Q: The target is a DUF385 domain-containing protein from Actinomycetota.

Target sequence: MLKVEGDLLRYNMNWLENLGAFGRDPKAKISDLNSVTRHKNPWTTEVLRGIRAPGTGFPFLIMLGTMWHRRGRDFCVVYKRNPVLILEFNGAGFKRWVIPDTRENLEVLKSAKPRVDLPE

Starting nanobody, numbered sequentially along the chain: QVQLVESGGGLVQAGDSLRLSCAASGRTSGIVVMGWFRQAPGKERERVASINLGGGITDYADSVKGRFTISRDNAKRTLYLQMNTLKPEDTAVYYCAALLSGPLVYWGQGTQVTVSS

Predicted structure:
């Protein structure tokens, strides 16, 4: 689930995600957030790009962890065929976060008052 | 269904070693990741280590890296956690966990590890 910590966004992984992602909670400055887009089908090369790093991945069921792409690393949390939000960031960390499109996550994004348009 | 049973906990002194075991039974063929979590009194449960069952890729929490080793014996369906150079901060109930691709997680009942100074 997304959390706001001062001027940072954090994806706070639950214990299932902690078990399967082989990494830590990503953090990024809210001011580095460049765009947020909604994708109804996460199992496309637009959403899941590049090569999977160590983590958990089974097509159409689950994708947890890092994906490596020439344009940067993506942090991915995908369950079944559920929609996702793609958060794109400027900076040295993960280029994109691919996270569940949930009401809770979207409400946290809205509360952060980012300079970018948010999906409804 | 998957059942997980931990063993090997106990009371030890700082600097000692312990090896935890987790026996898996039931419909274990669907397990894709296993791991160890721990919970100290008054704290949230935290991940200690993960192992992917296909390639033996491991990941550790920073607080245990270099001291703890996760491993698995596929033939015996047993997960291990070798804990070396134990510290009082390692005192917790240790839980085995198994992730299925569906996604679903099963937990063991936990085993107590107590490290005295």
């Amino acid at each position: 689930m997304l959390k706001v910590e001062g001027d940072l966004l954090r994806y706070n992984m639950n214990w299932l995600e902690n078990l399967g992602a082989f990494g830590r909670d990503p953090k990024a400055k809210i001011s580095d957030l460049n765009s947020v887009t909604r994708h109804k089908n996460p199992w496309t090369t637009e959403v899941l790009r590049g090569i999977r790093a160590p983590g958990t991945g089974f097509p159409f069921l689950i994708m947890l962890g890092t994906m490596w792409h020439r344009r940067g690393r993506d942090f991915c949390v995908v369950y079944k065929r559920n929609p996702v939000l793609i958060l794109e960031f400027n900076g040295a960390g993960f280029k994109r976060w691919v996270i569940p499109d949930t009401r809770e996550n979207l409400e946290v994004l809205k509360s952060a008052k980012p300079r970018v348009d948010l999906p409804e | 269904q998957v059942q997980l049973v931990e063993s090997g906990g106990g009371l030890v002194q700082a600097g000692d070693s312990l090896r935890l075991s987790c026996a898996a039974s039931g419909r274990t063929s669907g397990i894709v990741v296993m791991g160890w979590f721990r919970q100290a009194p008054g704290k949230e449960r935290e991940r200690v280590a993960s192992i992917n069952l296909g390639g033996g890729i491991t990941d550790y929490a920073d607080s245990v890296k270099g001291r703890f080793t996760i491993s698995r014996d596929n033939a015996k369906r047993t997960l291990y956690l070798q804990m070396n150079t134990l510290k009082p901060e390692d005192t917790a109930v240790y839980y085995c966990a198994a992730l299925l691709s569906g996604p679903l997680v099963y937990w063991g009942q936990g085993t107590q590890v107590t490290v005295s100074s």

A: The structures are computed rather than measured, so every effect on binding is a prediction.

Q: The first trial combines Val33 to Gly in the binder's CDR1 with Ser101 to Lys in CDR3. What happens?

A: The pair is predicted to be severely damaging. In the baseline, the best design so far, Val33 rests against target Leu19 and Phe22, and Ser101 against target Phe58. The variant has no reliable placement. Glycine strips away a nonpolar side chain and lysine brings charge beside an aromatic ring, so either could be responsible.

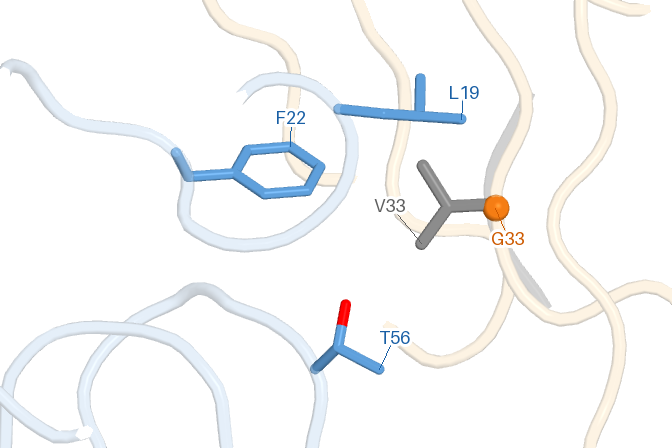
Val33 to Gly, with the variant laid onto the earlier design's pose, showing the old side chain in gray, the new residue in orange and target Leu19, Phe22 and Thr56 in blue. Here and below, any dashes link polar atoms that lie close in one sampled model; the text counts only contacts that most of the models share.

Q: What about Asp59 to Val, in CDR2?

A: The binder is far less likely to bind, by the model. Asp59 lies against target Phe22, and with valine no convincing complex emerges. A hydrophobic side chain might seem to suit that ring, so the contact alone doesn't explain the loss.

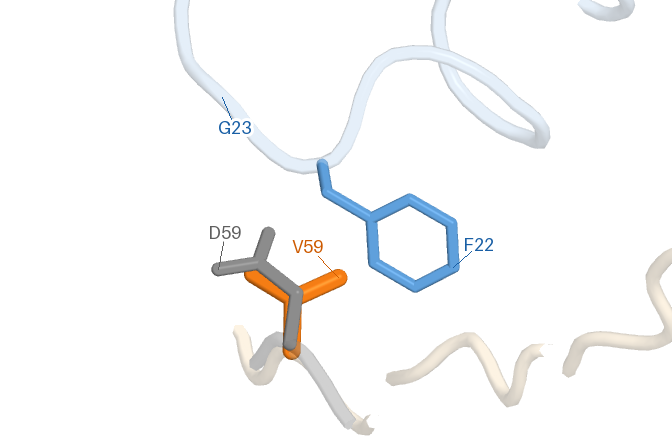
Asp59 to Val, with target Phe22 and Gly23.

Q: And Val32 to Leu, in CDR1?

A: The modelled interface improves. Valine touches target Phe58, whereas leucine meets target Thr56, perhaps because its longer nonpolar side chain reaches that strand more comfortably. Leu32 joins the baseline.

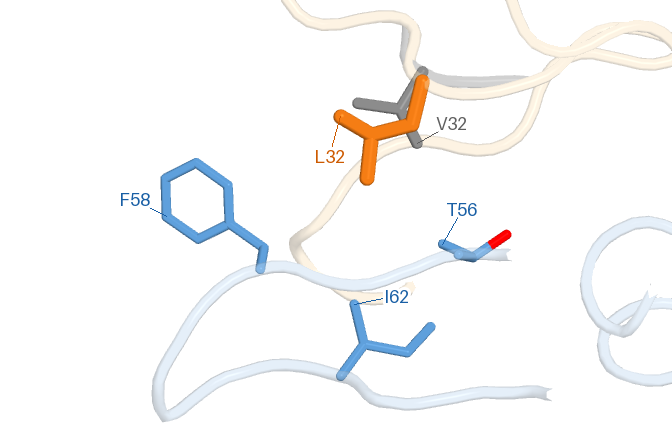
Val32 to Leu, with target Thr56, Phe58 and Ile62.

Q: How does Leu99 to Trp in CDR3 fare?

A: It is predicted to destabilize the complex greatly. Leu99 nestles among target Leu16, Leu19 and Thr56, while the tryptophan variant finds no dependable pose. The rigid indole may be too large for that space.

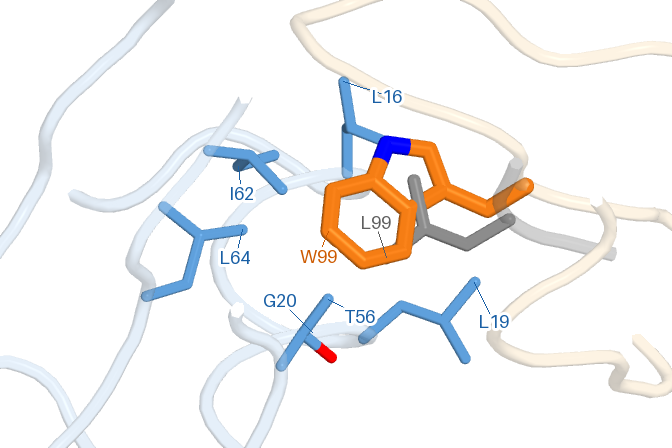
Leu99 to Trp, with target Leu16, Leu19, Thr56 and neighbors.

Q: And Leu99 to Met?

A: The modelled interface deteriorates sharply. Methionine keeps target Leu16 and Thr56, leaves Leu19 and reaches Ile62 and Leu64. Those contacts look reasonable and don't account for the drop. Taken with tryptophan, this suggests that leucine's compact, branched shape matters.

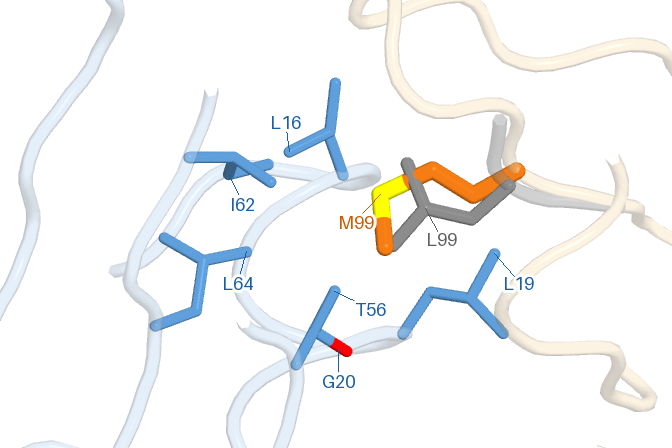
Leu99 to Met, with target Leu16, Leu19, Thr56, Ile62 and Leu64.

Q: What does Asp59 to Ile do?

A: It is predicted to impair binding severely, although isoleucine keeps the contact with target Phe22 and adds Gly23. Valine and isoleucine are both hydrophobic and branched near the backbone, so the position may need aspartate's charge or shape.

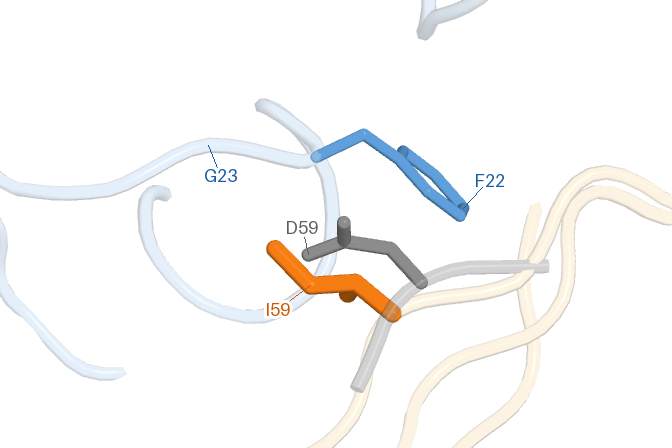
Asp59 to Ile, with target Phe22 and Gly23.

Q: What follows from Ser50 to Tyr, in CDR2?

A: By the model, the binder becomes much less likely to bind. Ser50 hydrogen-bonds to the backbone of target Leu19 and fits against Leu19 and Phe22. With tyrosine the pose is uncertain, probably because the ring crowds this spot and carries its hydroxyl too far out for the same bond.

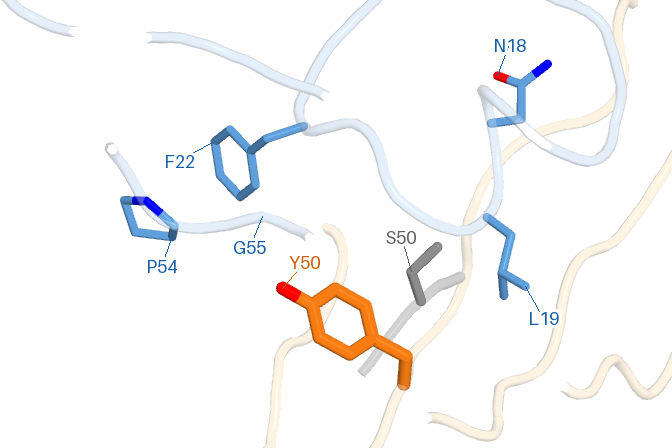
Ser50 to Tyr, with target Asn18, Leu19, Phe22 and neighbors.

Q: Suppose Ala97 to Met comes with Ser101 to Trp, both in CDR3?

A: Together they are predicted to be highly damaging. Ala97 only grazes target Leu19, and Ser101 touches target Phe58. The variant lacks a trustworthy pose. Both replacements add bulk, but their effects can't be separated.

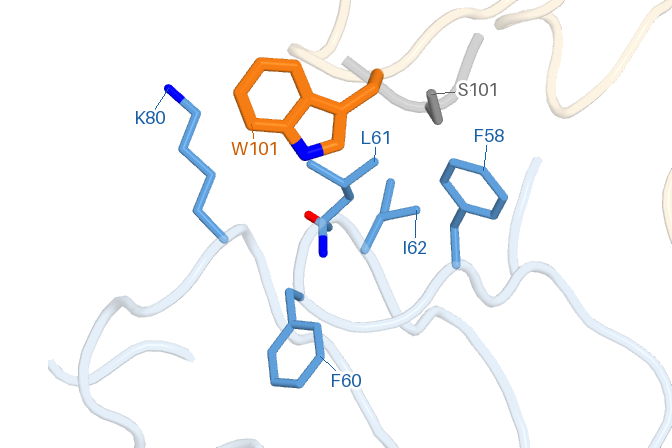
Ser101 to Trp, with target Phe58, Leu61, Ile62 and neighbors.

Q: And Ala97 to Tyr alone?

A: This is predicted to destabilize the complex badly. Alanine's faint contact with target Leu19 gives way to no well-defined complex. A faint contact need not mean spare room, and a large side chain here may disturb the base of CDR3.

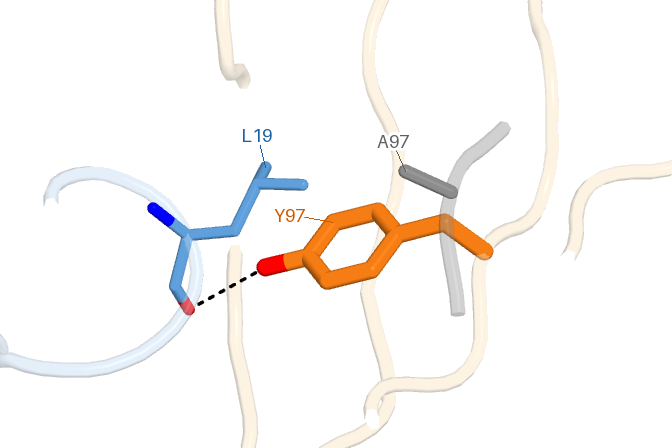
Ala97 to Tyr, with target Leu19.

Q: How does Val105 to Leu in CDR3 turn out?

A: It is predicted to improve binding. Valine touches target Leu16, and leucine extends to Trp15 as well, plausibly covering more of the helix's hydrophobic face. Meanwhile, binder Leu99 trades target Leu19 for Ile62. Leu105 is carried forward.

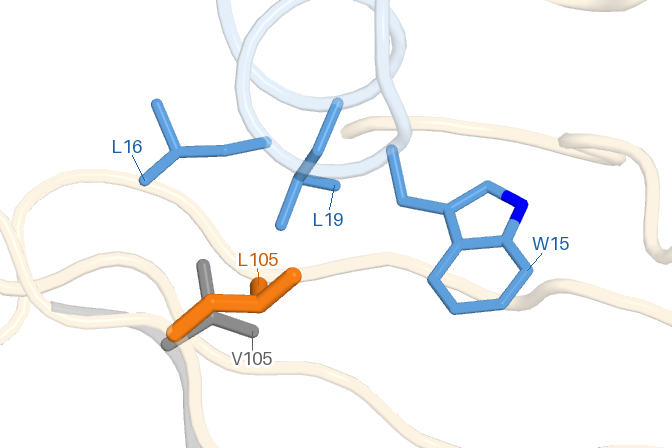
Val105 to Leu, with target Trp15, Leu16 and Leu19.

Q: What about Ile57 to Arg, in CDR2?

A: It is predicted to be tolerated, with essentially no change. Both side chains lean on target Pro54, arginine presumably using its hydrocarbon stem. The baseline keeps isoleucine.

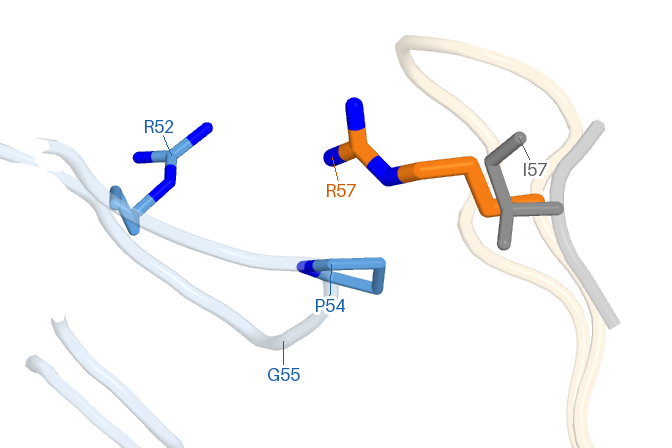
Ile57 to Arg, with target Arg52, Pro54 and Gly55.

Q: What happens with Val33 to Met plus Asn52 to Arg, in CDR1 and CDR2?

A: The modelled interface deteriorates drastically. In this baseline, Val33 contacts target Leu19, Phe22 and Thr56, while Asn52 touches target Phe22 and hydrogen-bonds to the Gly55 backbone. The variant has no credible placement. Longer side chains may overfill this region, though neither can be singled out.

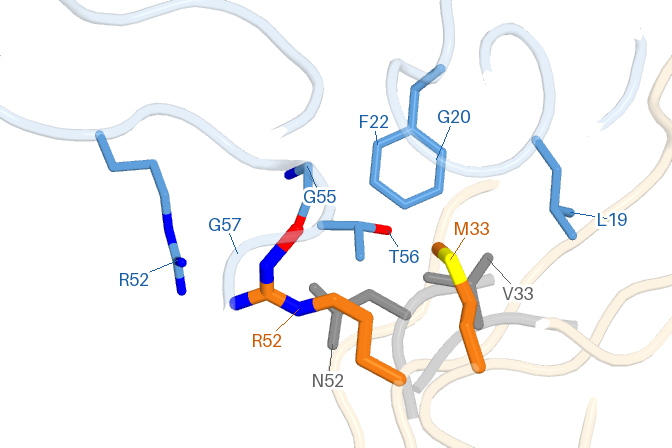
Val33 to Met and Asn52 to Arg, with target Leu19, Phe22, Gly55, Thr56 and neighbors.

Q: And Val33 to Thr?

A: That replacement is predicted to be advantageous. Threonine, close to valine in shape, keeps target Leu19 and Phe22 and turns the Thr56 contact into a hydrogen bond, a likely source of the gain.

Elsewhere, binder Ile57 meets target Phe22, Ser101 meets target Leu61, and the backbone of binder Gly102 hydrogen-bonds to target Lys80. Binder Leu99 and Pro103 lose target Ile62. Thr33 enters the baseline.

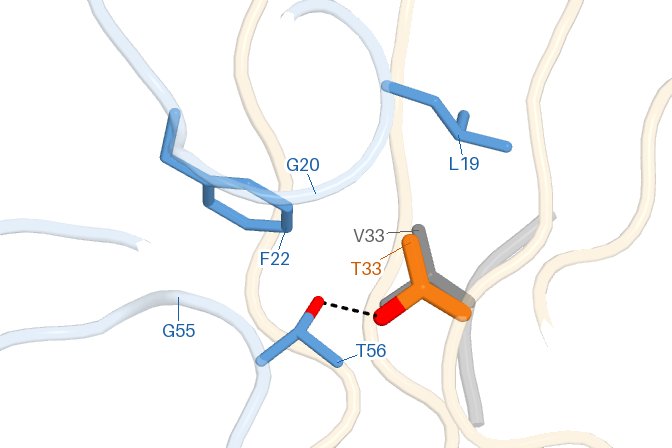
Val33 to Thr, with target Leu19, Phe22, Thr56 and neighbors.

Q: What does Pro103 to Ile do in CDR3?

A: It is predicted to impair binding. Proline sits against target Leu16 and Tyr79, and isoleucine keeps Tyr79 but swaps Leu16 for Lys80. Binder Ser101 loses target Leu61, and Gly102 loses its bond to target Lys80. Proline's ring may hold the loop in a shape that supports these contacts.

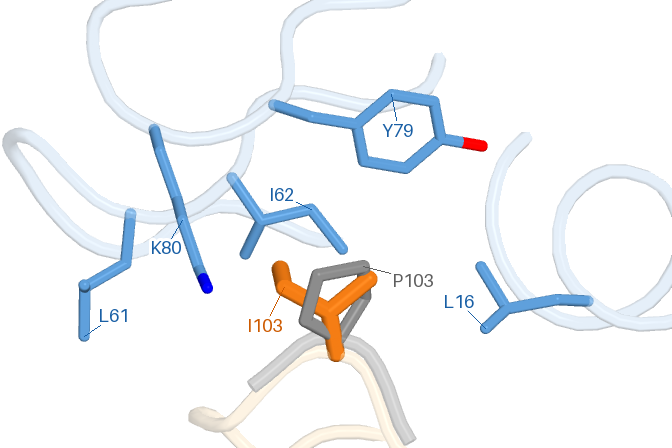
Pro103 to Ile, with target Leu16, Leu61, Tyr79 and Lys80.

Q: How about Ile57 to Arg together with Leu104 to Glu, in CDR3?

A: The pair is predicted to stabilize the complex. Arg57 keeps target Pro54 but gives up Phe22, Glu104 merely brushes target Leu16 as leucine did, and binder Phe37 gains target Asn18. These shifts don't clearly explain the benefit. Arginine alone was neutral, but on an earlier baseline, so glutamate can't be credited with certainty. Both are kept.

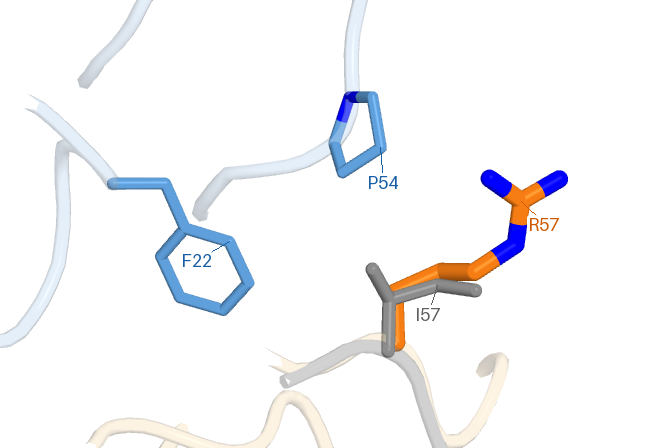
Ile57 to Arg, with target Phe22 and Pro54.

Q: And Leu105 to His?

A: The binder is far less likely to bind, by the model. Histidine still touches target Trp15 and Leu16, but its polar ring probably suits them less well than valine or leucine does.

Binder Arg47 gains packing against target Asn18, and Leu99 against target Thr56. However, binder Phe37 loses target Asn18, Arg45 loses target Trp15, and Gly102 loses its bond to target Lys80. The baseline keeps leucine.

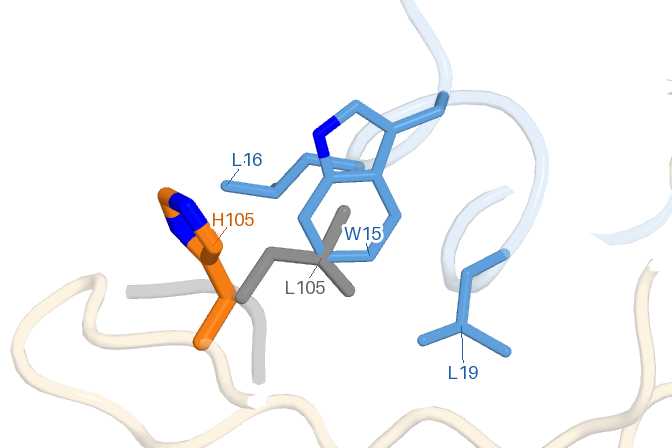
Leu105 to His, with target Trp15, Leu16 and Leu19.

Q: Which design is best overall?

A: The one carrying Val32 to Leu, Val33 to Thr, Ile57 to Arg, Leu104 to Glu and Val105 to Leu. By the model, it is far more likely to bind than the starting nanobody, and its interface is confidently predicted.

Final sequence: QVQLVESGGGLVQAGDSLRLSCAASGRTSGILTMGWFRQAPGKERERVASINLGGGRTDYADSVKGRFTISRDNAKRTLYLQMNTLKPEDTAVYYCAALLSGPELYWGQGTQVTVSS

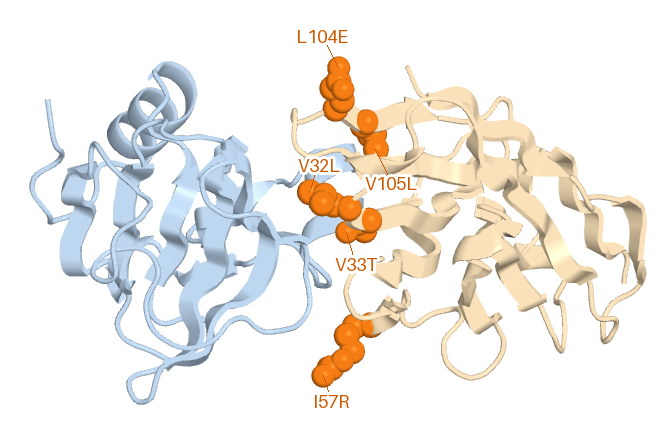
The whole final complex, with the target in pale blue, the binder in pale orange and the side chains that differ from the start as orange spheres.

Q: What does this target want from a binder?

A: The predictions favor nonpolar cover for the target's helical Trp15, Leu16 and Leu19. Binder Phe37, Leu99, Pro103, Leu105 and Trp107 provide much of it, with Arg45 also against Trp15. Leucine is preferred at binder positions 99 and 105, and at 32, where it finally spans target Thr56 and Phe58. Proline is preferred at 103, beside target Tyr79.

Around that patch, they favor compact polar side chains. Binder Thr33 hydrogen-bonds to target Thr56, Ser50 and Asn52 to the backbones of target Leu19 and Gly55, and Asp59 lies beside target Phe22. The final model also has binder Arg47 bonded to the target's Asn18 backbone, Asp62 in a salt bridge with target Arg24, and the Gly102 backbone bonded to target Lys80. Charge is accepted at binder positions 57 and 104.

The predictions disfavor large aromatics at binder positions 50, 97 and 99, methionine at 99, valine or isoleucine at 59, isoleucine at 103 and histidine at 105. The gains from single replacements all come from modest changes that refine an existing contact.